Antibody variants against a bacterial GIY-YIG nuclease family protein

The surface we are looking at belongs to a bacterial protein of the GIY-YIG nuclease family. Our binder, an antibody Fv, covers an exposed strand, parts of the helices nearby and a loop bearing both acidic and basic side chains. All the structures and binding effects that follow come from computation, and none has been measured.

Here is the target: MRRHRYFVYILSNKYDTTLYIGFTNDLRRRLTEHREKLSEFSSKYRLTKLVYFEEHQYVLNARQRERTLKHWNREWKDKLVSDVNPDWRDLSDQIPLD

Here is the starting Fv: VH: QVQLQESGPGLVKPSETLSLTCTVSGFSGEIDFQHWVRQAPGKGLEWLGVIIQEDAFSYNTPFTSRLTISVDTSKNQFSLKLSSVTAADTAVYYCARRAPGEGMHWGQGTLVTVSS VL: EIVLTQSPDFQSVTPKEKVTITCRASQSVSSYTHWYQQKPDQSPKLLIKHTKKLQSGIPSRFSGSGSGTDFTLTINSLEAEDAATYYCQQQDYWRLTFGQGTKLEIK

Binder residues carry H: for the heavy chain or L: for the light, and target residues have no prefix. Numbering runs sequentially along each chain, without an antibody scheme.

In the starting model, CDR-H2 meets the target around His56, while CDR-H1 and CDR-H3 rest against the helix carrying Lys79, Asp83 and Val84. CDR-L1 reaches the loop at Pro86 and Asp87, and CDR-L3 spans Tyr52, Phe53 and Val84, with a salt bridge from L:Asp92 to Arg89. We compare each variant with the baseline, meaning the best design so far.

1. We begin in CDR-L3, with threonine in place of L:Tyr93. Predicted engagement of the target wanes sharply. The tyrosine makes a hydrogen bond to the backbone of Phe53 and lies against Phe53, Val84 and Leu91. The variant cannot be placed reliably on the target, so we can only infer a reason: threonine keeps a hydroxyl but lacks the reach and broad surface of the ring.

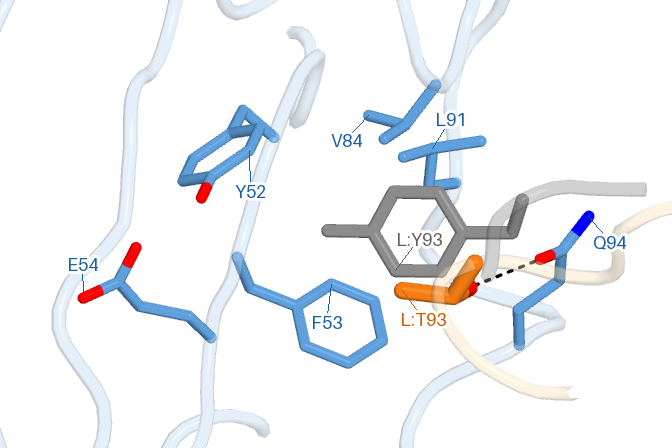
Threonine (orange) in place of L:Tyr93 (gray), with target residues including Phe53, Val84 and Leu91 in blue. Dashes in these pictures mark polar contacts in a single prediction; the text goes by what most predictions agree on, which may be fewer bonds.

2. Now take asparagine in place of L:Tyr93. Binding is expected to fall far below the baseline. Again the model settles on no dependable arrangement. An amide can form hydrogen bonds, but this short, polar side chain probably covers little of the hydrophobic patch where the tyrosine sits.

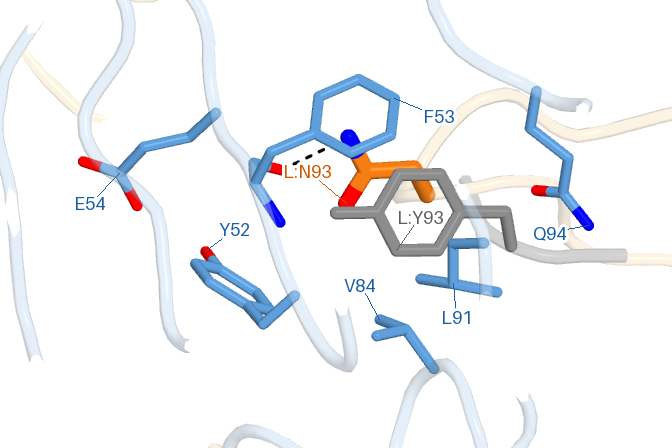
Asparagine in place of L:Tyr93, beside the target's Phe53, Val84 and Leu91.

3. Here methionine in place of H:Glu30, in CDR-H1, accompanies asparagine in place of L:Tyr93. The pair greatly reduces predicted affinity. H:Glu30 has no steady contact in the baseline, and the variant's position on the target is uncertain. Since the asparagine alone already brings a large loss, we learn only that the methionine does not rescue it.

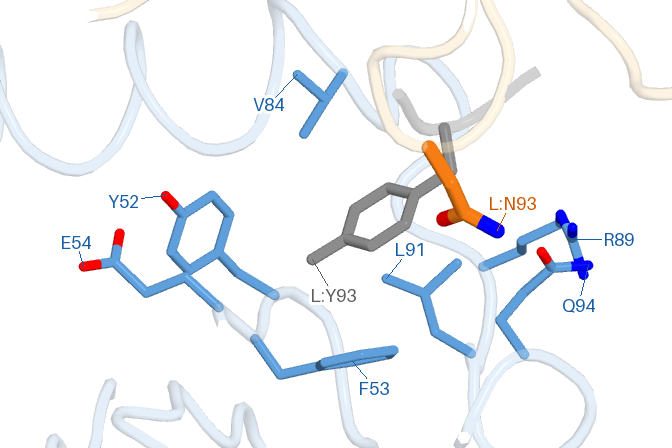
Asparagine in place of L:Tyr93, overlaid on the baseline pose near Phe53, Val84, Arg89 and Leu91.

4. Next comes aspartate in place of L:Tyr93. Modelled engagement drops steeply. We have no trustworthy structure for this variant, but a likely explanation is that it gives up the ring and also brings a charge, which prefers water, toward Phe53, Val84 and Leu91.

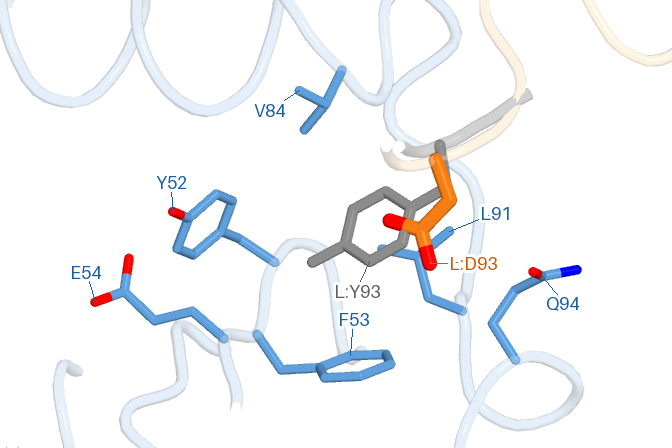
Aspartate in place of L:Tyr93, overlaid on the baseline pose near Phe53, Val84 and Leu91.

5. One residue along, we have methionine in place of L:Trp94. Binding is expected to stay about level with the baseline. Methionine lies against Tyr52 and Val84 just as tryptophan does, and elsewhere H:Ile31 picks up a contact with Arg65. A flexible hydrophobic chain seems able to stand in for the ring here. With no clear gain, the baseline keeps tryptophan.

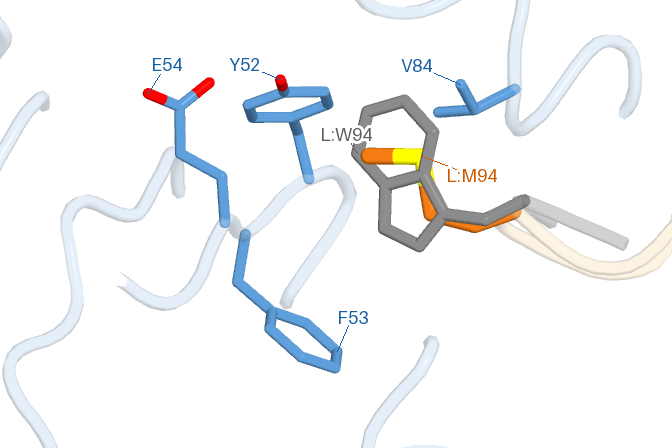
Methionine in place of L:Trp94, with Tyr52, Phe53, Glu54 and Val84 of the target.

6. This variant has leucine in place of H:Ala56, in CDR-H2, and aspartate in place of L:Ser31, in CDR-L1. Together they reduce computed affinity severely. In the baseline, the alanine sits against His56 and the serine hydrogen-bonds to Asp87; the variant's contacts cannot be assigned with confidence. Leucine may crowd the strand, and aspartate may repel Asp87, but we cannot separate the two effects.

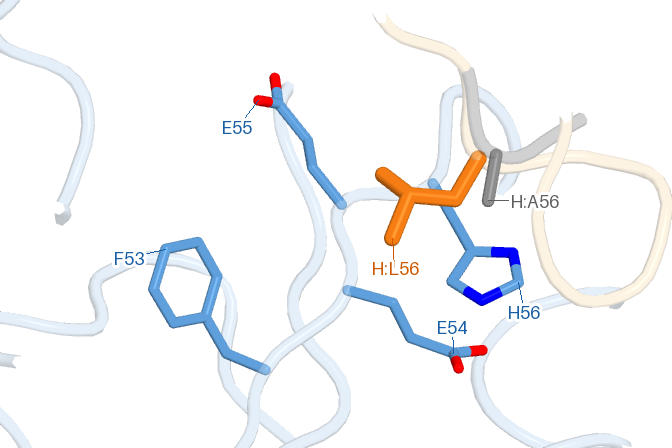
Leucine in place of H:Ala56, overlaid on the baseline pose beside Phe53, Glu54, Glu55 and His56.

7. Consider glutamate in place of H:Asp55, also in CDR-H2. Predicted engagement wanes. The aspartate hydrogen-bonds to His56, Asn61 and the backbone of Gln57 and Tyr58, and its own backbone pairs with that of Gln57. The variant yields no reliable pose. Because the charge is unchanged, the extra length is the likely difficulty in this closely fitted spot.

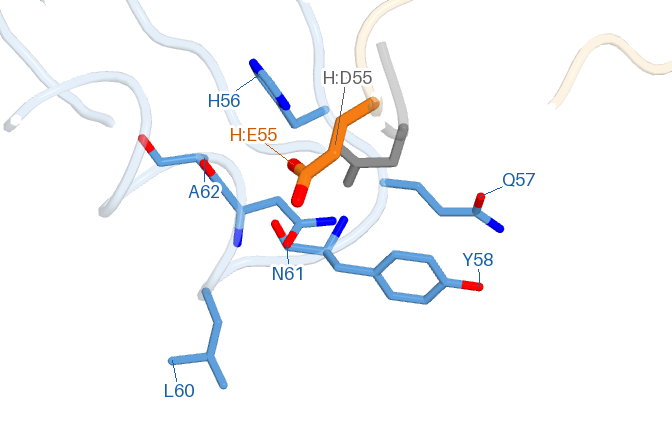
Glutamate in place of H:Asp55, overlaid on the baseline pose near His56, Gln57, Tyr58 and Asn61.

8. Now we pair leucine in place of H:Ala56 with leucine in place of L:Tyr93. Binding is expected to decrease greatly. The original residues meet His56 and the patch around Phe53, respectively, and the model cannot say where their replacements lie. Hydrophobic character alone may be insufficient at L:93, but the leucine at H:56 could equally account for the loss. Our baseline is still the starting design.

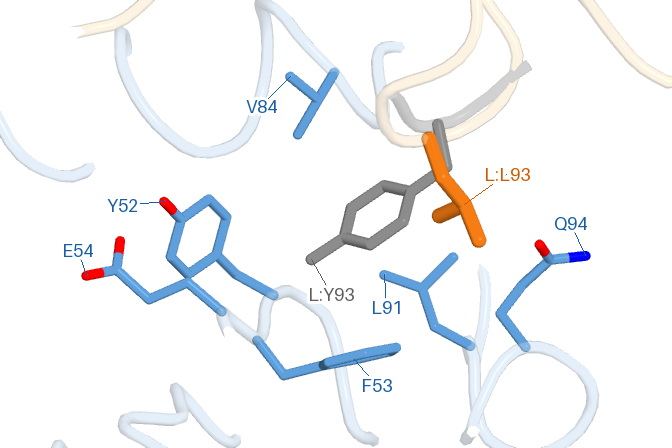
Leucine in place of L:Tyr93, overlaid on the baseline pose near Phe53, Val84 and Leu91.

9. We move to CDR-H3, with lysine in place of H:Pro100. The change enhances predicted affinity. Both residues rest against Lys79, so the contacts do not explain the gain. Removing proline may let the loop relax, or a positive charge may suit the nearby Asp83. This variant becomes the baseline.

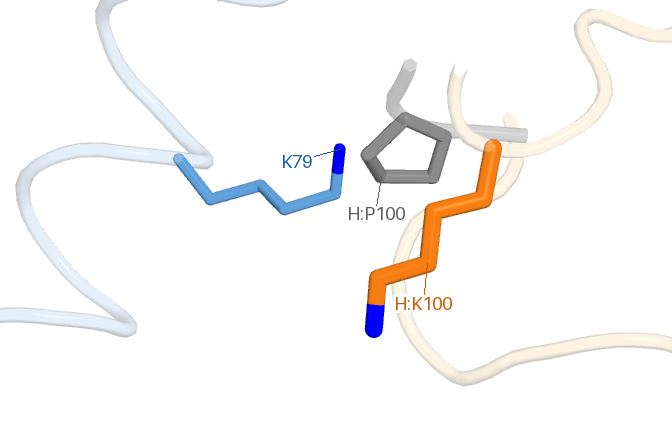
Lysine in place of H:Pro100 beside the target's Lys79, with the earlier binder overlaid on the new pose.

10. To that we add methionine in place of H:Phe33, in CDR-H1, and glutamine in place of H:Glu54, in CDR-H2. Modelled engagement intensifies greatly. The phenylalanine lies against Val84, whereas methionine only grazes Asp83 and Val84, and neither residue at H:54 holds a steady contact. The contacts offer no clear reason, and neither change can take the credit alone. Both are carried forward.

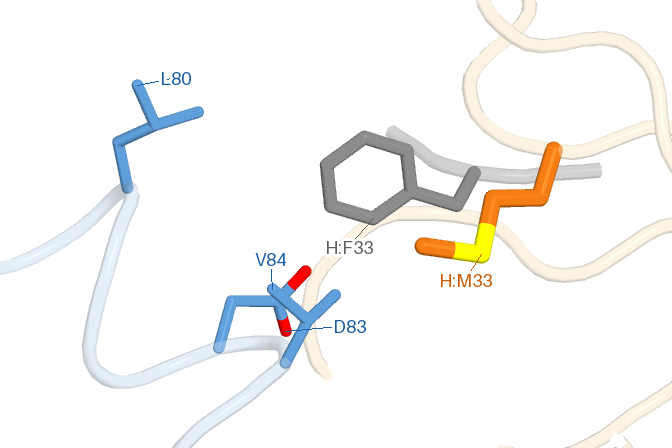
Methionine in place of H:Phe33, with Leu80, Asp83 and Val84 of the target.

11. On this baseline, we revisit asparagine in place of L:Tyr93. Binding is expected to decrease sharply. The tyrosine now touches Tyr52, Phe53, Val84, Asn85, Leu91 and Gln94. Asparagine keeps the hydrogen bond to the Phe53 backbone, but of that packing only Leu91 remains. Elsewhere, the backbone of L:Val29 gains a hydrogen bond to Arg89, and that of H:Ile69 loses one to Gln57. Notice that keeping the bond to Phe53 is not enough, which suggests that the ring's packing supplies much of the tyrosine's value.

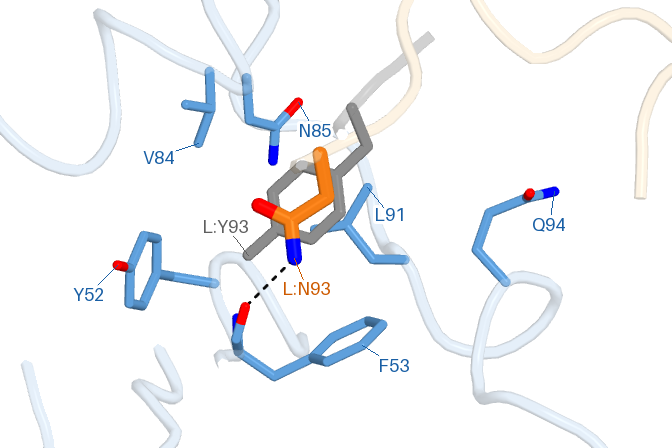
Asparagine in place of L:Tyr93, among Tyr52, Phe53, Val84, Asn85, Leu91 and Gln94.

12. Back in CDR-H2, take glutamate in place of H:Phe57. The change greatly reduces predicted affinity. The phenylalanine pairs backbone to backbone with Glu55 and lies along Glu55, His56 and Gln57. No dependable complex emerges for the variant. Glutamate could in principle keep the backbone bond, so the loss probably reflects the missing ring, repulsion from Glu55, or both.

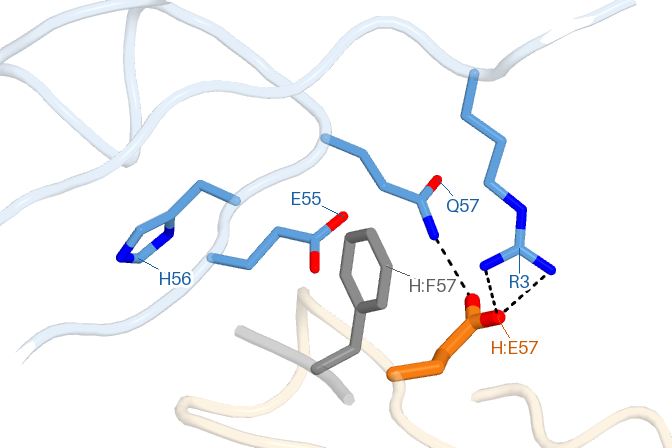
Glutamate in place of H:Phe57, with Arg3, Glu55, His56 and Gln57 of the target.

13. Next is tryptophan in place of L:Tyr93. Computed engagement falls off steeply. The variant's placement is uncertain, but the larger ring system may not fit among Phe53, Val84 and Leu91, and its hydrogen-bond donor sits differently. Taken with the smaller replacements, this points to a preference for tyrosine's particular shape.

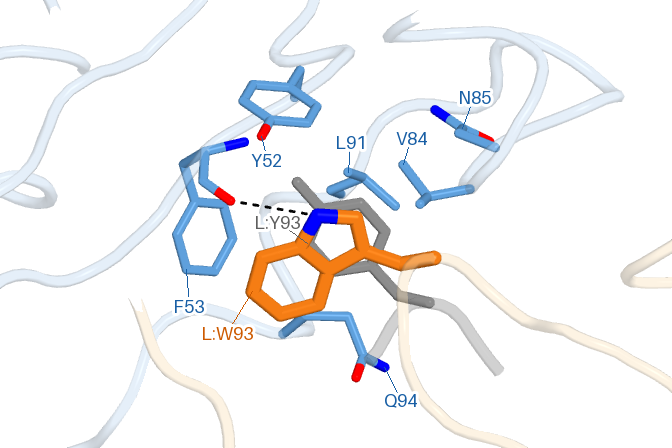
Tryptophan in place of L:Tyr93, near Tyr52, Phe53, Val84 and Leu91.

14. Now we have glycine in place of H:Asp55. Binding is expected to increase over the baseline. The aspartate's hydrogen bonds disappear, and glycine only brushes Glu55 and His56. Also lost are the bond from H:Ile69 to Gln57 and the contacts of L:Tyr93 with Asn85 and L:Trp94 with Tyr52. In exchange, H:Glu30 forms a salt bridge with Arg65 and meets Trp72, while H:Ile31 reaches Leu80. Removing the side chain may let the heavy chain settle differently, which the longer glutamate would not allow. Glycine joins the baseline.

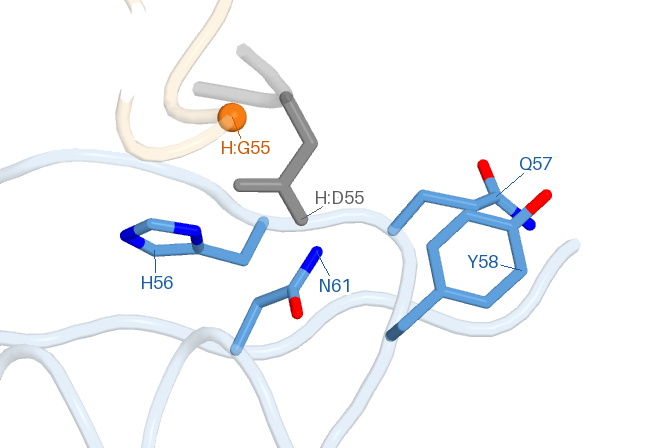
Glycine in place of H:Asp55, beside His56, Gln57, Tyr58 and Asn61.

15. Here we combine glutamate in place of H:Gln54 with tyrosine in place of L:Gln91, in CDR-L3. The pair reduces predicted affinity. Glutamate keeps the glutamine's contact with Arg65 and adds a salt bridge, and L:Tyr32 gains a contact with Pro86. However, H:Glu30 loses both Arg65 and Trp72, and H:Arg98 loses its salt bridge to Asp83. Neither residue at L:91 steadily touches the target. The two glutamates may compete for Arg65, or the tyrosine may shift the loops indirectly. Neither change is kept.

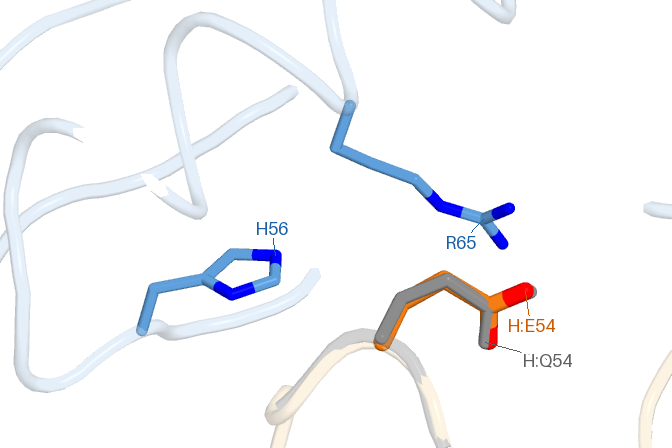
Glutamate in place of H:Gln54, with the target's His56 and Arg65.

16. In CDR-H3, take alanine in place of H:Arg98. Predicted engagement weakens. Arginine forms a salt bridge with Asp83, whereas alanine makes no lasting contact, and the bridge from H:Glu30 to Arg65 goes too. The arginine probably both matches the helix's acidic side chain and helps hold the heavy chain in position, so it stays.

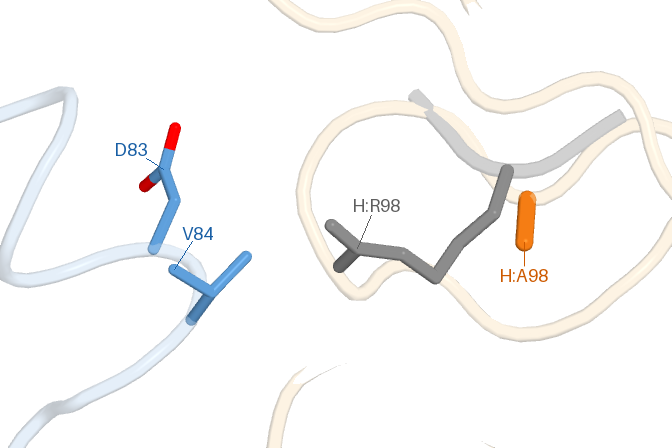
Alanine in place of H:Arg98, beside the target's Asp83 and Val84.

The best design overall is variant 14, which is predicted to bind far better than the start. It carries methionine in place of H:Phe33, glutamine in place of H:Glu54, glycine in place of H:Asp55 and lysine in place of H:Pro100, with the light chain unchanged.

Here is its sequence: VH: QVQLQESGPGLVKPSETLSLTCTVSGFSGEIDMQHWVRQAPGKGLEWLGVIIQQGAFSYNTPFTSRLTISVDTSKNQFSLKLSSVTAADTAVYYCARRAKGEGMHWGQGTLVTVSS VL: EIVLTQSPDFQSVTPKEKVTITCRASQSVSSYTHWYQQKPDQSPKLLIKHTKKLQSGIPSRFSGSGSGTDFTLTINSLEAEDAATYYCQQQDYWRLTFGQGTKLEIK

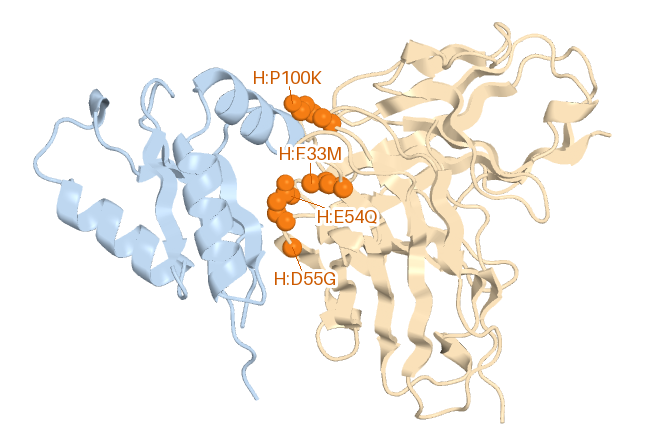
The whole final complex, with the target pale blue, the binder pale orange and the side chains that differ from the start as orange spheres.

So what does this target want from a binder? The final interface is modelled with confidence, and the predictions favor two aromatic anchors. One is tyrosine at L:93, covering Phe53, Val84 and Leu91 while bonding to the strand's backbone. The other is phenylalanine at H:57, lying along Glu55 to Gln57. Position L:94 is more tolerant, accepting tryptophan or methionine.

Around those anchors, the predictions favor complementary charges: H:Arg98 with Asp83, H:Glu30 with Arg65 and L:Asp92 with Arg89, although only the arginine is tested on its own. They also favor glycine at H:55, lysine at H:100, which finally rests against Asp83, and methionine at H:33 together with glutamine at H:54.

They argue against smaller polar residues or tryptophan at L:93, glutamate at H:55 or H:57, and alanine at H:98. Leucine at H:56 is suspect, though it appears only alongside other changes. Finally, they favor judging the interface as a whole, since a variant can give up local hydrogen bonds and still be predicted to bind better.